A minibinder against the edge of a TsaB sheet

The target was TsaB from Chloroflexota, the dimerization subunit of the tRNA threonylcarbamoyltransferase complex: MLLAIDTSTRYAGVALVNEDRVVASHAWHATYNHTAELMPAVVNILEHSGLSASELDGVAVALGPGGFSALRVGISAAKGLSLVAKKPIIGVGTLDLEAHPYLHTGVQVCALIEAGREECATVLFGPGGVRTREDRVCTAVELMAEIKGPAIFCGEGVMAWQDHITGAKGADAQIIRPVPAARVWTLAVLGQEKLMAGETDDLASLQPEYLRMPSIGVRKQRGRLLQGRRPIPKPARRPAR

The starting design was a minibinder of 72 residues: MRVVRRYVFQVGDIDVTINIFDNGQADINMLASDGRWSIVSIAGIDPDNPDDMARLARVAEQDIDFFKRNRQ

Predicted complex (target, then binder):
Amino acid sequence: MLLAIDTSTRYAGVALVNEDRVVASHAWHATYNHTAELMPAVVNILEHSGLSASELDGVAVALGPGGFSALRVGISAAKGLSLVAKKPIIGVGTLDLEAHPYLHTGVQVCALIEAGREECATVLFGPGGVRTREDRVCTAVELMAEIKGPAIFCGEGVMAWQDHITGAKGADAQIIRPVPAARVWTLAVLGQEKLMAGETDDLASLQPEYLRMPSIGVRKQRGRLLQGRRPIPKPARRPAR
Amino acid sequence: MRVVRRYVFQVGDIDVTINIFDNGQADINMLASDGRWSIVSIAGIDPDNPDDMARLARVAEQDIDFFKRNRQ
Repeated sequence: MLLAIDTSTRYAGVALVNEDRVVASHAWHATYNHTAELMPAVVNILEHSGLSASELDGVAVALGPGGFSALRVGISAAKGLSLVAKKPIIGVGTLDLEAHPYLHTGVQVCALIEAGREECATVLFGPGGVRTREDRVCTAVELMAEIKGPAIFCGEGVMAWQDHITGAKGADAQIIRPVPAARVWTLAVLGQEKLMAGETDDLASLQPEYLRMPSIGVRKQRGRLLQGRRPIPKPARRPAR
Repeated sequence: MRVVRRYVFQVGDIDVTINIFDNGQADINMLASDGRWSIVSIAGIDPDNPDDMARLARVAEQDIDFFKRNRQ
């Protein structure tokens, strides 16, 4: 039995999965993704299934990108549950979760989440379902210039860029509107697969994925600082820059 | 997947829809007048089994209470 926690955005969710199926889930529109909402939802979903936290076999958590404070709430809760149960923790990138349902289609997939400042955090997968570009923050113009040929566009960020994508790509774009519960459901299924395969993470080093530097007068140096080629991977913390 | 039972009611300004599907999934959908929403799903509900219906009723009651608290 695995518990999945996704607090990447206002579309918060928890889910329980056994070896066969998702047995319970709760998705809601969060006004704050703080402990006040999340832990009662976890307690309720465990009670709905007749389980205690000690009966979990693992915990999966969305790592971001997303709201930084909200992500820390979810990751801290997942770490606490993993520690108490003495069971594995599994982190999954939020853009990977958004893309995952479409990776079998034979079409390239772009997942998007809003990142503020008229930008989105984005990821690309090729027609074979393999990552072809790392998570990166970009503008709509930059993204449209990067993507060639038919593509699926998915994730919460498509709502902000729907008209731009349609205008730039026409019939080459297939836009998938977000389904609020889908991301936590995907996390539950993928987390269970990873748990069964022994693909687990180090609890102490697991951290939010953080793609954006604070704008502190280093704009013209952005490429060099952000040229850490991708967001700081699972080190202890992403330093302020 | 088809709805075999549906219950629709209101608690204050909250619209509640409970669907039970032919595969044993039950969904509890809540929508408040302020646009906030919640969706809870549980598996293993047989609408002809009183114990399953009692479990669904307890889940619904808890989720409505959760939703009310988080609007205050």

The site centred on a target strand running from V23 to H29 and a neighbouring helix bearing E37, P40, A41, N44 and H48. The binder's fourth strand paired with the target strand, its W37, I39, S41 and A43 forming backbone hydrogen bonds with target H29, A27, S25 and V23, respectively. The binder's helix met the target helix through R55, V59, Q62, D63 and F66.

All structures and shifts in binding were computed rather than measured, and reflect how a model judged each variant's interface. Each round began from the parent sequence, the best design up to that point.

1. F66L, in the binder's helix, was predicted to be helpful and entered the parent sequence. Phenylalanine had touched target H26, E37, P40 and A41. Leucine kept only P40 and A41, while binder D63 gained a hydrogen bond to target N44. The smaller hydrophobic side chain may have let the helices settle together more comfortably.

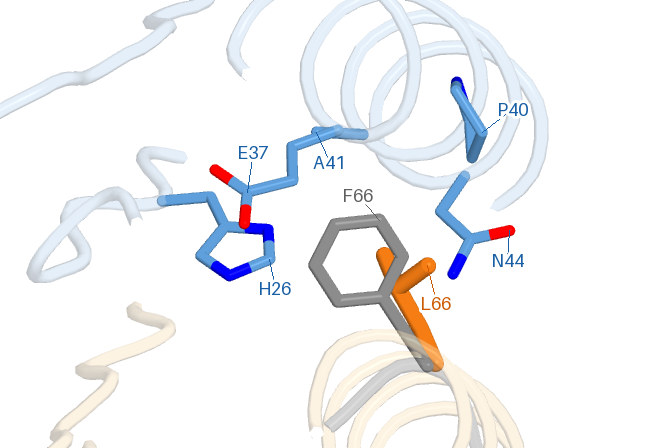
F66L is shown with the old side chain in gray, the new one in orange, and target H26, E37, P40, A41 and N44 in blue. These views use one predicted model apiece and draw its polar contacts as dashes; the text goes by what most predictions agree on, which may be fewer bonds.

2. With L66N at the same position, the design was predicted to bind much more weakly. Asparagine gave up the packing against target P40 and A41 and only grazed N44, and binder Q62 no longer rested on target H48. An amide, though close to leucine in size, probably made a poor partner for this nonpolar patch.

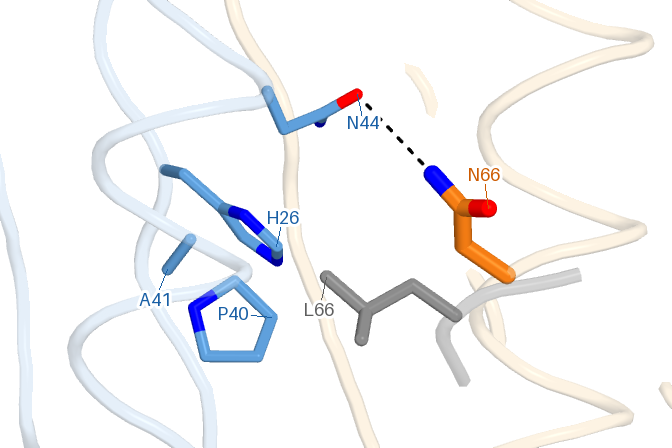
L66N is shown with target H26, P40, A41 and N44.

3. A43G, on the pairing strand, was predicted to be harmful. The backbone hydrogen bond to target V23 survived, but the packing against that valine disappeared with the methyl group. Glycine's flexibility may also have loosened the strand.

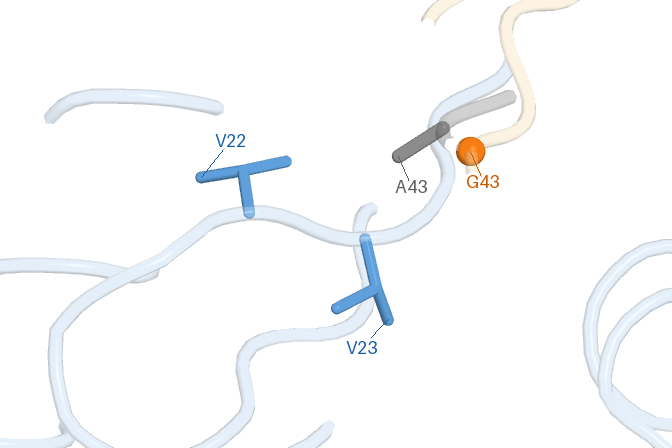
A43G appears beside target V22 and V23.

4. At the other end of that strand, W37F was predicted to be harmless, without gain, and tryptophan stayed. Phenylalanine lost target A27 but still lay against Y11, W28, H29 and P180 and kept the backbone bond to H29. A smaller aromatic ring apparently covered enough of this surface.

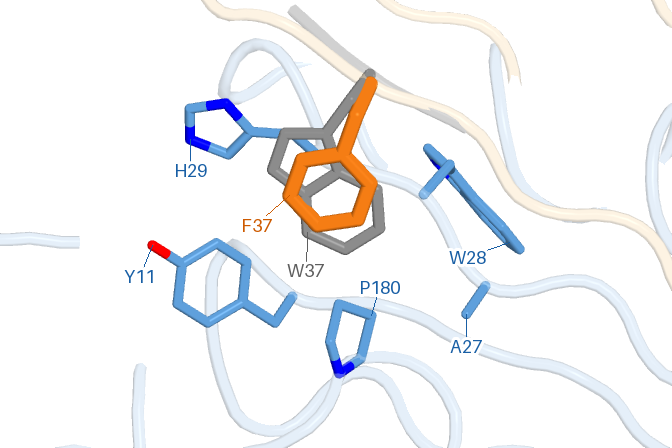
W37F is shown among target Y11, A27, W28, H29 and P180.

5. The variant carrying L31E, in the binder's third strand, was predicted to bind more tightly and became the parent sequence. Neither leucine nor glutamate touched the target consistently, so the contacts did not explain the gain.

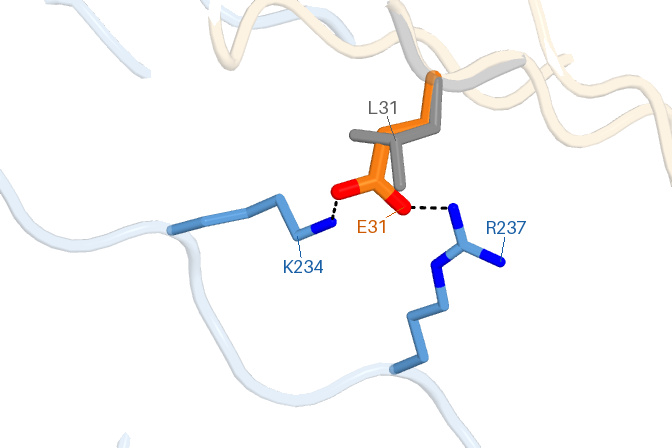
L31E is shown with target K234 and R237, the old binder laid onto the new pose.

6. S38N on the pairing strand and Q62D in the helix were together predicted to be very harmful. Asparagine kept serine's hydrogen bond to target H26 and added packing against H26 and W28. The shorter aspartate held target H48 but lost glutamine's bond to E47. Binder D63 also lost its bonds to target N44 and H48, and binder L66 left target A41. Either change could have unsettled the helix.

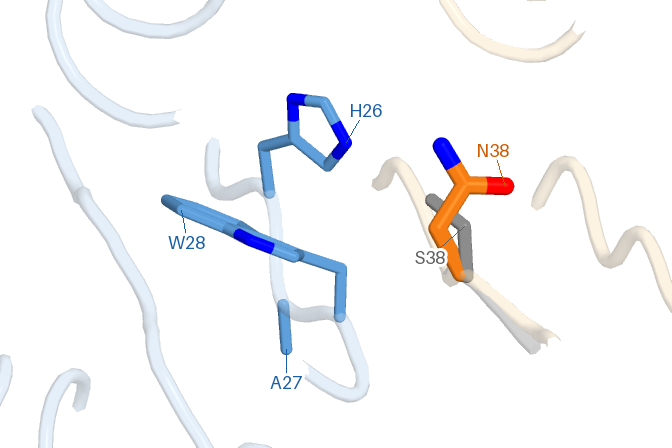
S38N appears with target H26, A27 and W28.

7. R6V, in the first strand, gave a design predicted to bind far more weakly. Neither residue had a lasting contact with the target. An effect on the binder's own fold or charge was possible, but the interface offered no explanation.

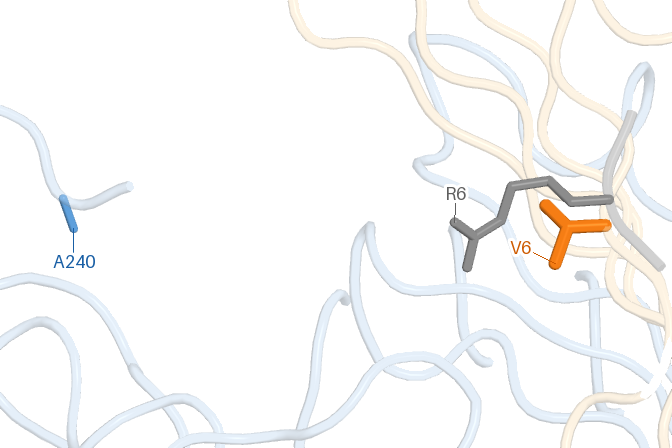
R6V is shown with target A240.

8. The helix changes V59T and N70Y were predicted to be harmful as a pair. Threonine sat against target H48 as valine had. Tyrosine kept asparagine's contact with target E37, added a hydrogen bond to its backbone and reached W28. Burying threonine's hydroxyl or accommodating the large ring may have cost more than these additions returned.

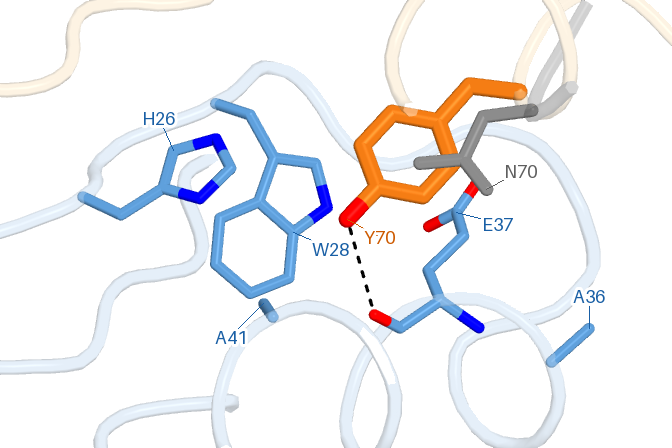
N70Y is drawn with target H26, W28, A36, E37 and A41.

9. G35Y, at the start of the pairing strand, was predicted to be very harmful. Glycine had only brushed target H29, and the variant could not be placed reliably, leaving its contacts unknown. The position may have lacked room for a ring, or needed a backbone shape that glycine adopts easily.

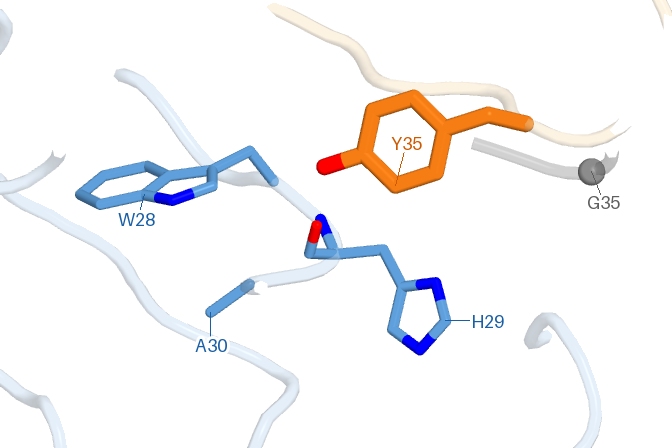
G35Y, laid onto the earlier design's pose, is shown with target W28, H29 and A30.

10. V3I, in the binder's opening loop, was predicted to be harmless and was not retained. Neither of these similar branched side chains engaged the target steadily.

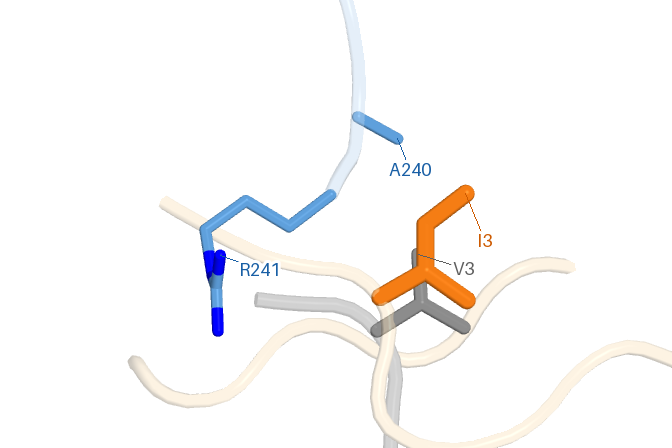
V3I appears with target A240 and R241.

11. In the third strand, D27L was predicted to leave binding about the same, and aspartate remained. Neither residue made a persistent target contact, which may be why exchanging a charge for a hydrocarbon mattered so little.

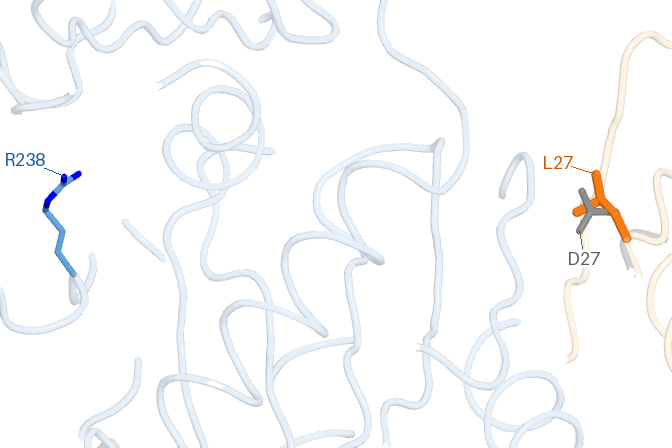
D27L is shown with target R238.

12. R36K and I39V, both on the pairing strand, were predicted to be harmless together but were not carried forward. Lysine kept arginine's packing against target T31 and lost its salt bridge to E37. Valine preserved the backbone bond to target A27 but fell short of P180. Neither lost contact seemed essential.

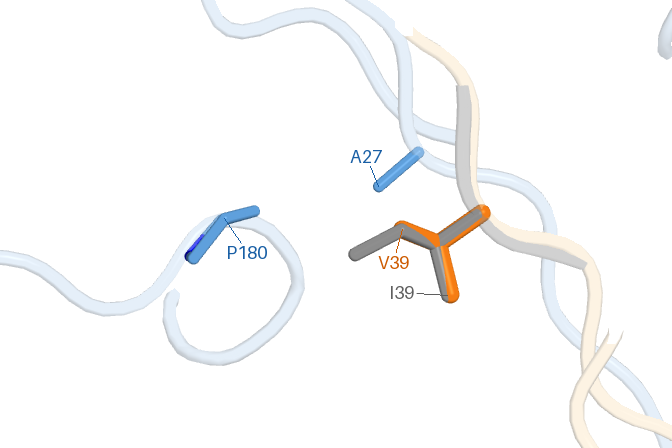
I39V is drawn with target A27 and P180.

13. Combining M1D at the amino terminus with W37Q on the pairing strand was predicted to be very harmful, and no dependable bound arrangement emerged. Methionine had made no stable contact, whereas tryptophan had spanned target Y11, A27, W28, H29 and P180. Replacing that ring with a flexible amide was the likelier cause, although the changes were not separated.

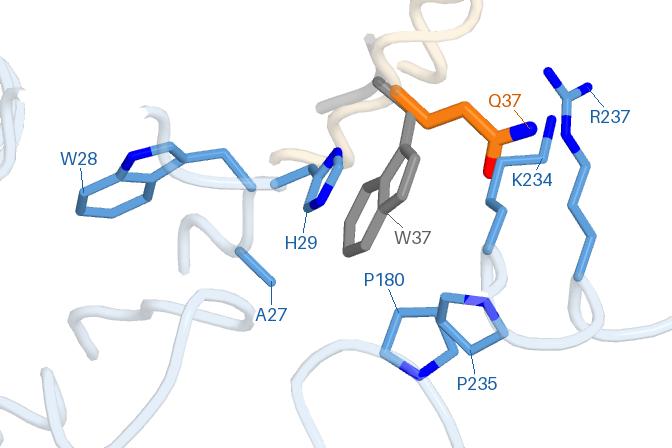
W37Q, laid onto the earlier design's pose, appears with target residues including A27, W28, H29 and P180.

14. A design with E31H and S38N was predicted to bind much more weakly. Binder position 31 still had no steady partner, and asparagine kept the bond to target H26 while pressing on W28. In the binder's helix, L66 lost target A41 and N70 lost target E37. The resemblance to round 6 suggested crowding by asparagine, but S38N was never tried alone, and this round also removed the favorable glutamate.

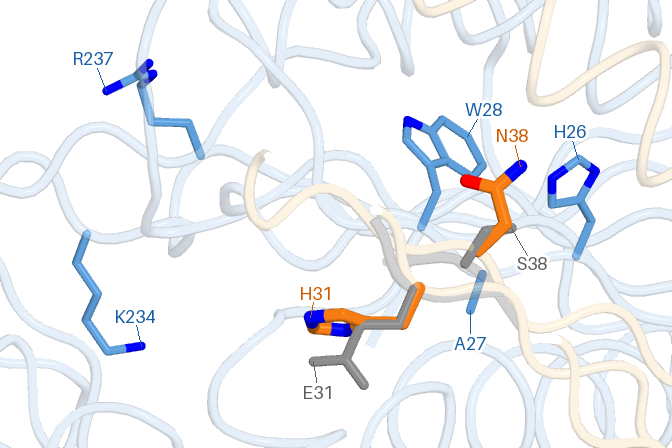
S38N and E31H are shown with target H26, A27, W28, K234 and R237.

15. S41K, within the pairing strand, was predicted to be very harmful. Its backbone bond to target S25 persisted, so the contacts did not account for the loss. A long, positively charged side chain may have been hard to accommodate here.

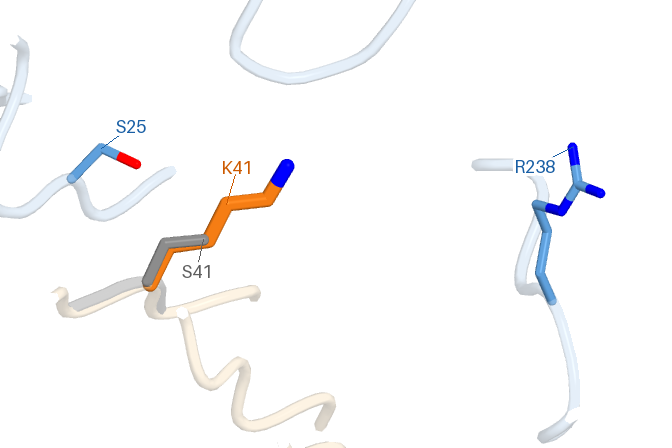
S41K appears with target S25 and R238.

16. Q25Y in the third strand and D63Y in the helix were jointly predicted to be helpful, and both entered the parent sequence. Where glutamine had skimmed target W185, binder Y25 packed against V22 and W185 and hydrogen-bonded to the V22 backbone. Aspartate had bonded to target N44 and H48; binder Y63 kept the H48 bond, gained one to the I45 backbone and lay against H26, N44 and H48. Binder Q62 lost its hold on target H48. Tyrosine plausibly suited both places by combining a broad ring with a hydroxyl able to reach the backbone, though each change's share was unknown.

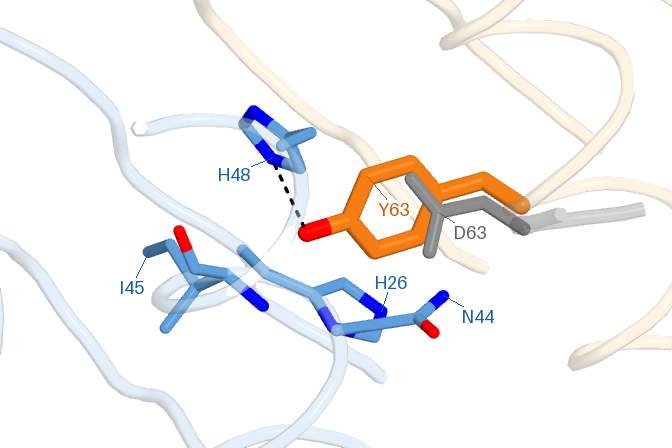
D63Y is shown among target H26, N44, I45 and H48.

17. I39H was predicted to be harmless, and the parent sequence kept isoleucine. Histidine lost the packing against target A27 but maintained the backbone bond. As in round 12, this strand position appeared to contribute mainly through its backbone.

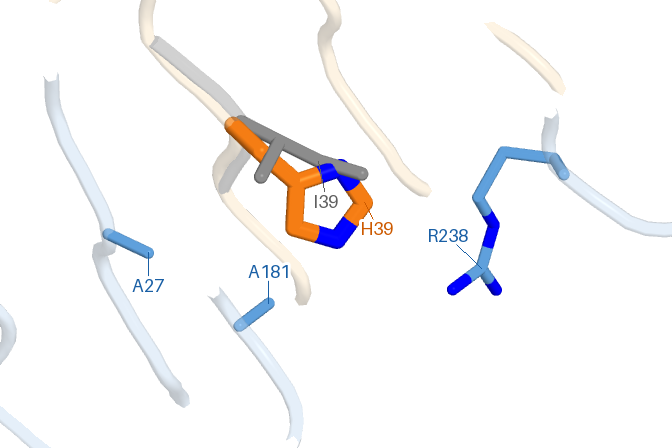
I39H is shown with target A27, A181 and R238, the old binder laid onto the new pose.

18. With Y25R and W37L, the design was predicted to bind far more weakly. Arginine lost tyrosine's contacts with target V22 and scarcely reached W185. Leucine kept the backbone bond to target H29 but packed only against Y11. Binder Q62 regained target H48, while binder Y63 lost its hydrogen bond there and binder L66 left target P40. Removing aromatic cover at both ends of the site probably drove the decline, in unknown proportions.

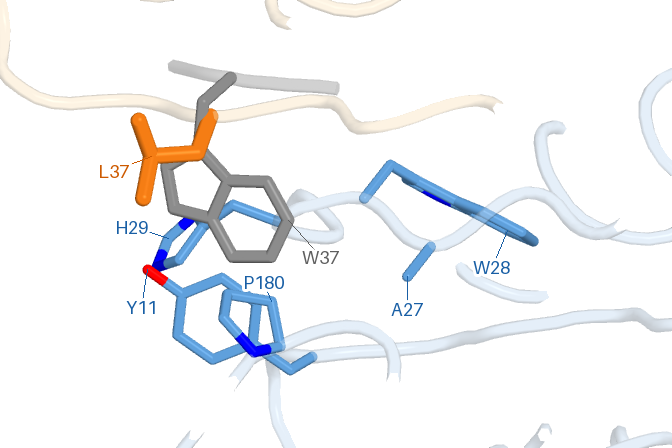
W37L appears with target Y11, A27, W28, H29 and P180.

The best design came from round 16, carried Q25Y, L31E, D63Y and F66L, and was predicted to bind far more tightly than the start, with a confidently modelled interface: MRVVRRYVFQVGDIDVTINIFDNGYADINMEASDGRWSIVSIAGIDPDNPDDMARLARVAEQYIDLFKRNRQ

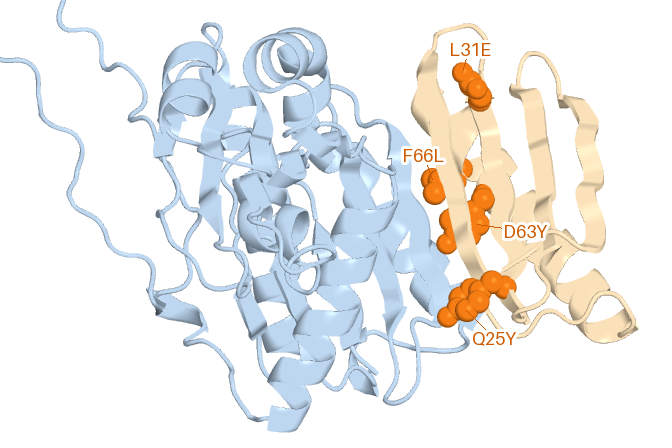
The final complex is shown with the target in pale blue, the binder in pale orange and the side chains that differ from the start as orange spheres.

The predictions favored a binder strand paired with target V23 to H29 and flanked by side-chain packing. On that strand they favored tryptophan or phenylalanine at position 37, alanine over glycine at 43, and keeping the small G35, S41 and probably S38, while positions 36 and 39 tolerated the alternatives tried. In the binder's helix, leucine at 66 suited the patch around target P40 better than phenylalanine or asparagine. Tyrosines at binder positions 25 and 63 were favored as a pair, one against target V22 and W185, the other among target H26, N44 and H48. Binder R6 and E31 were preferred for reasons the contacts did not reveal. The predictions argued against enlarging the strand's glycine and serines, making position 66 polar, combining V59T with N70Y, or stripping the aromatic rings from the ends of the interface.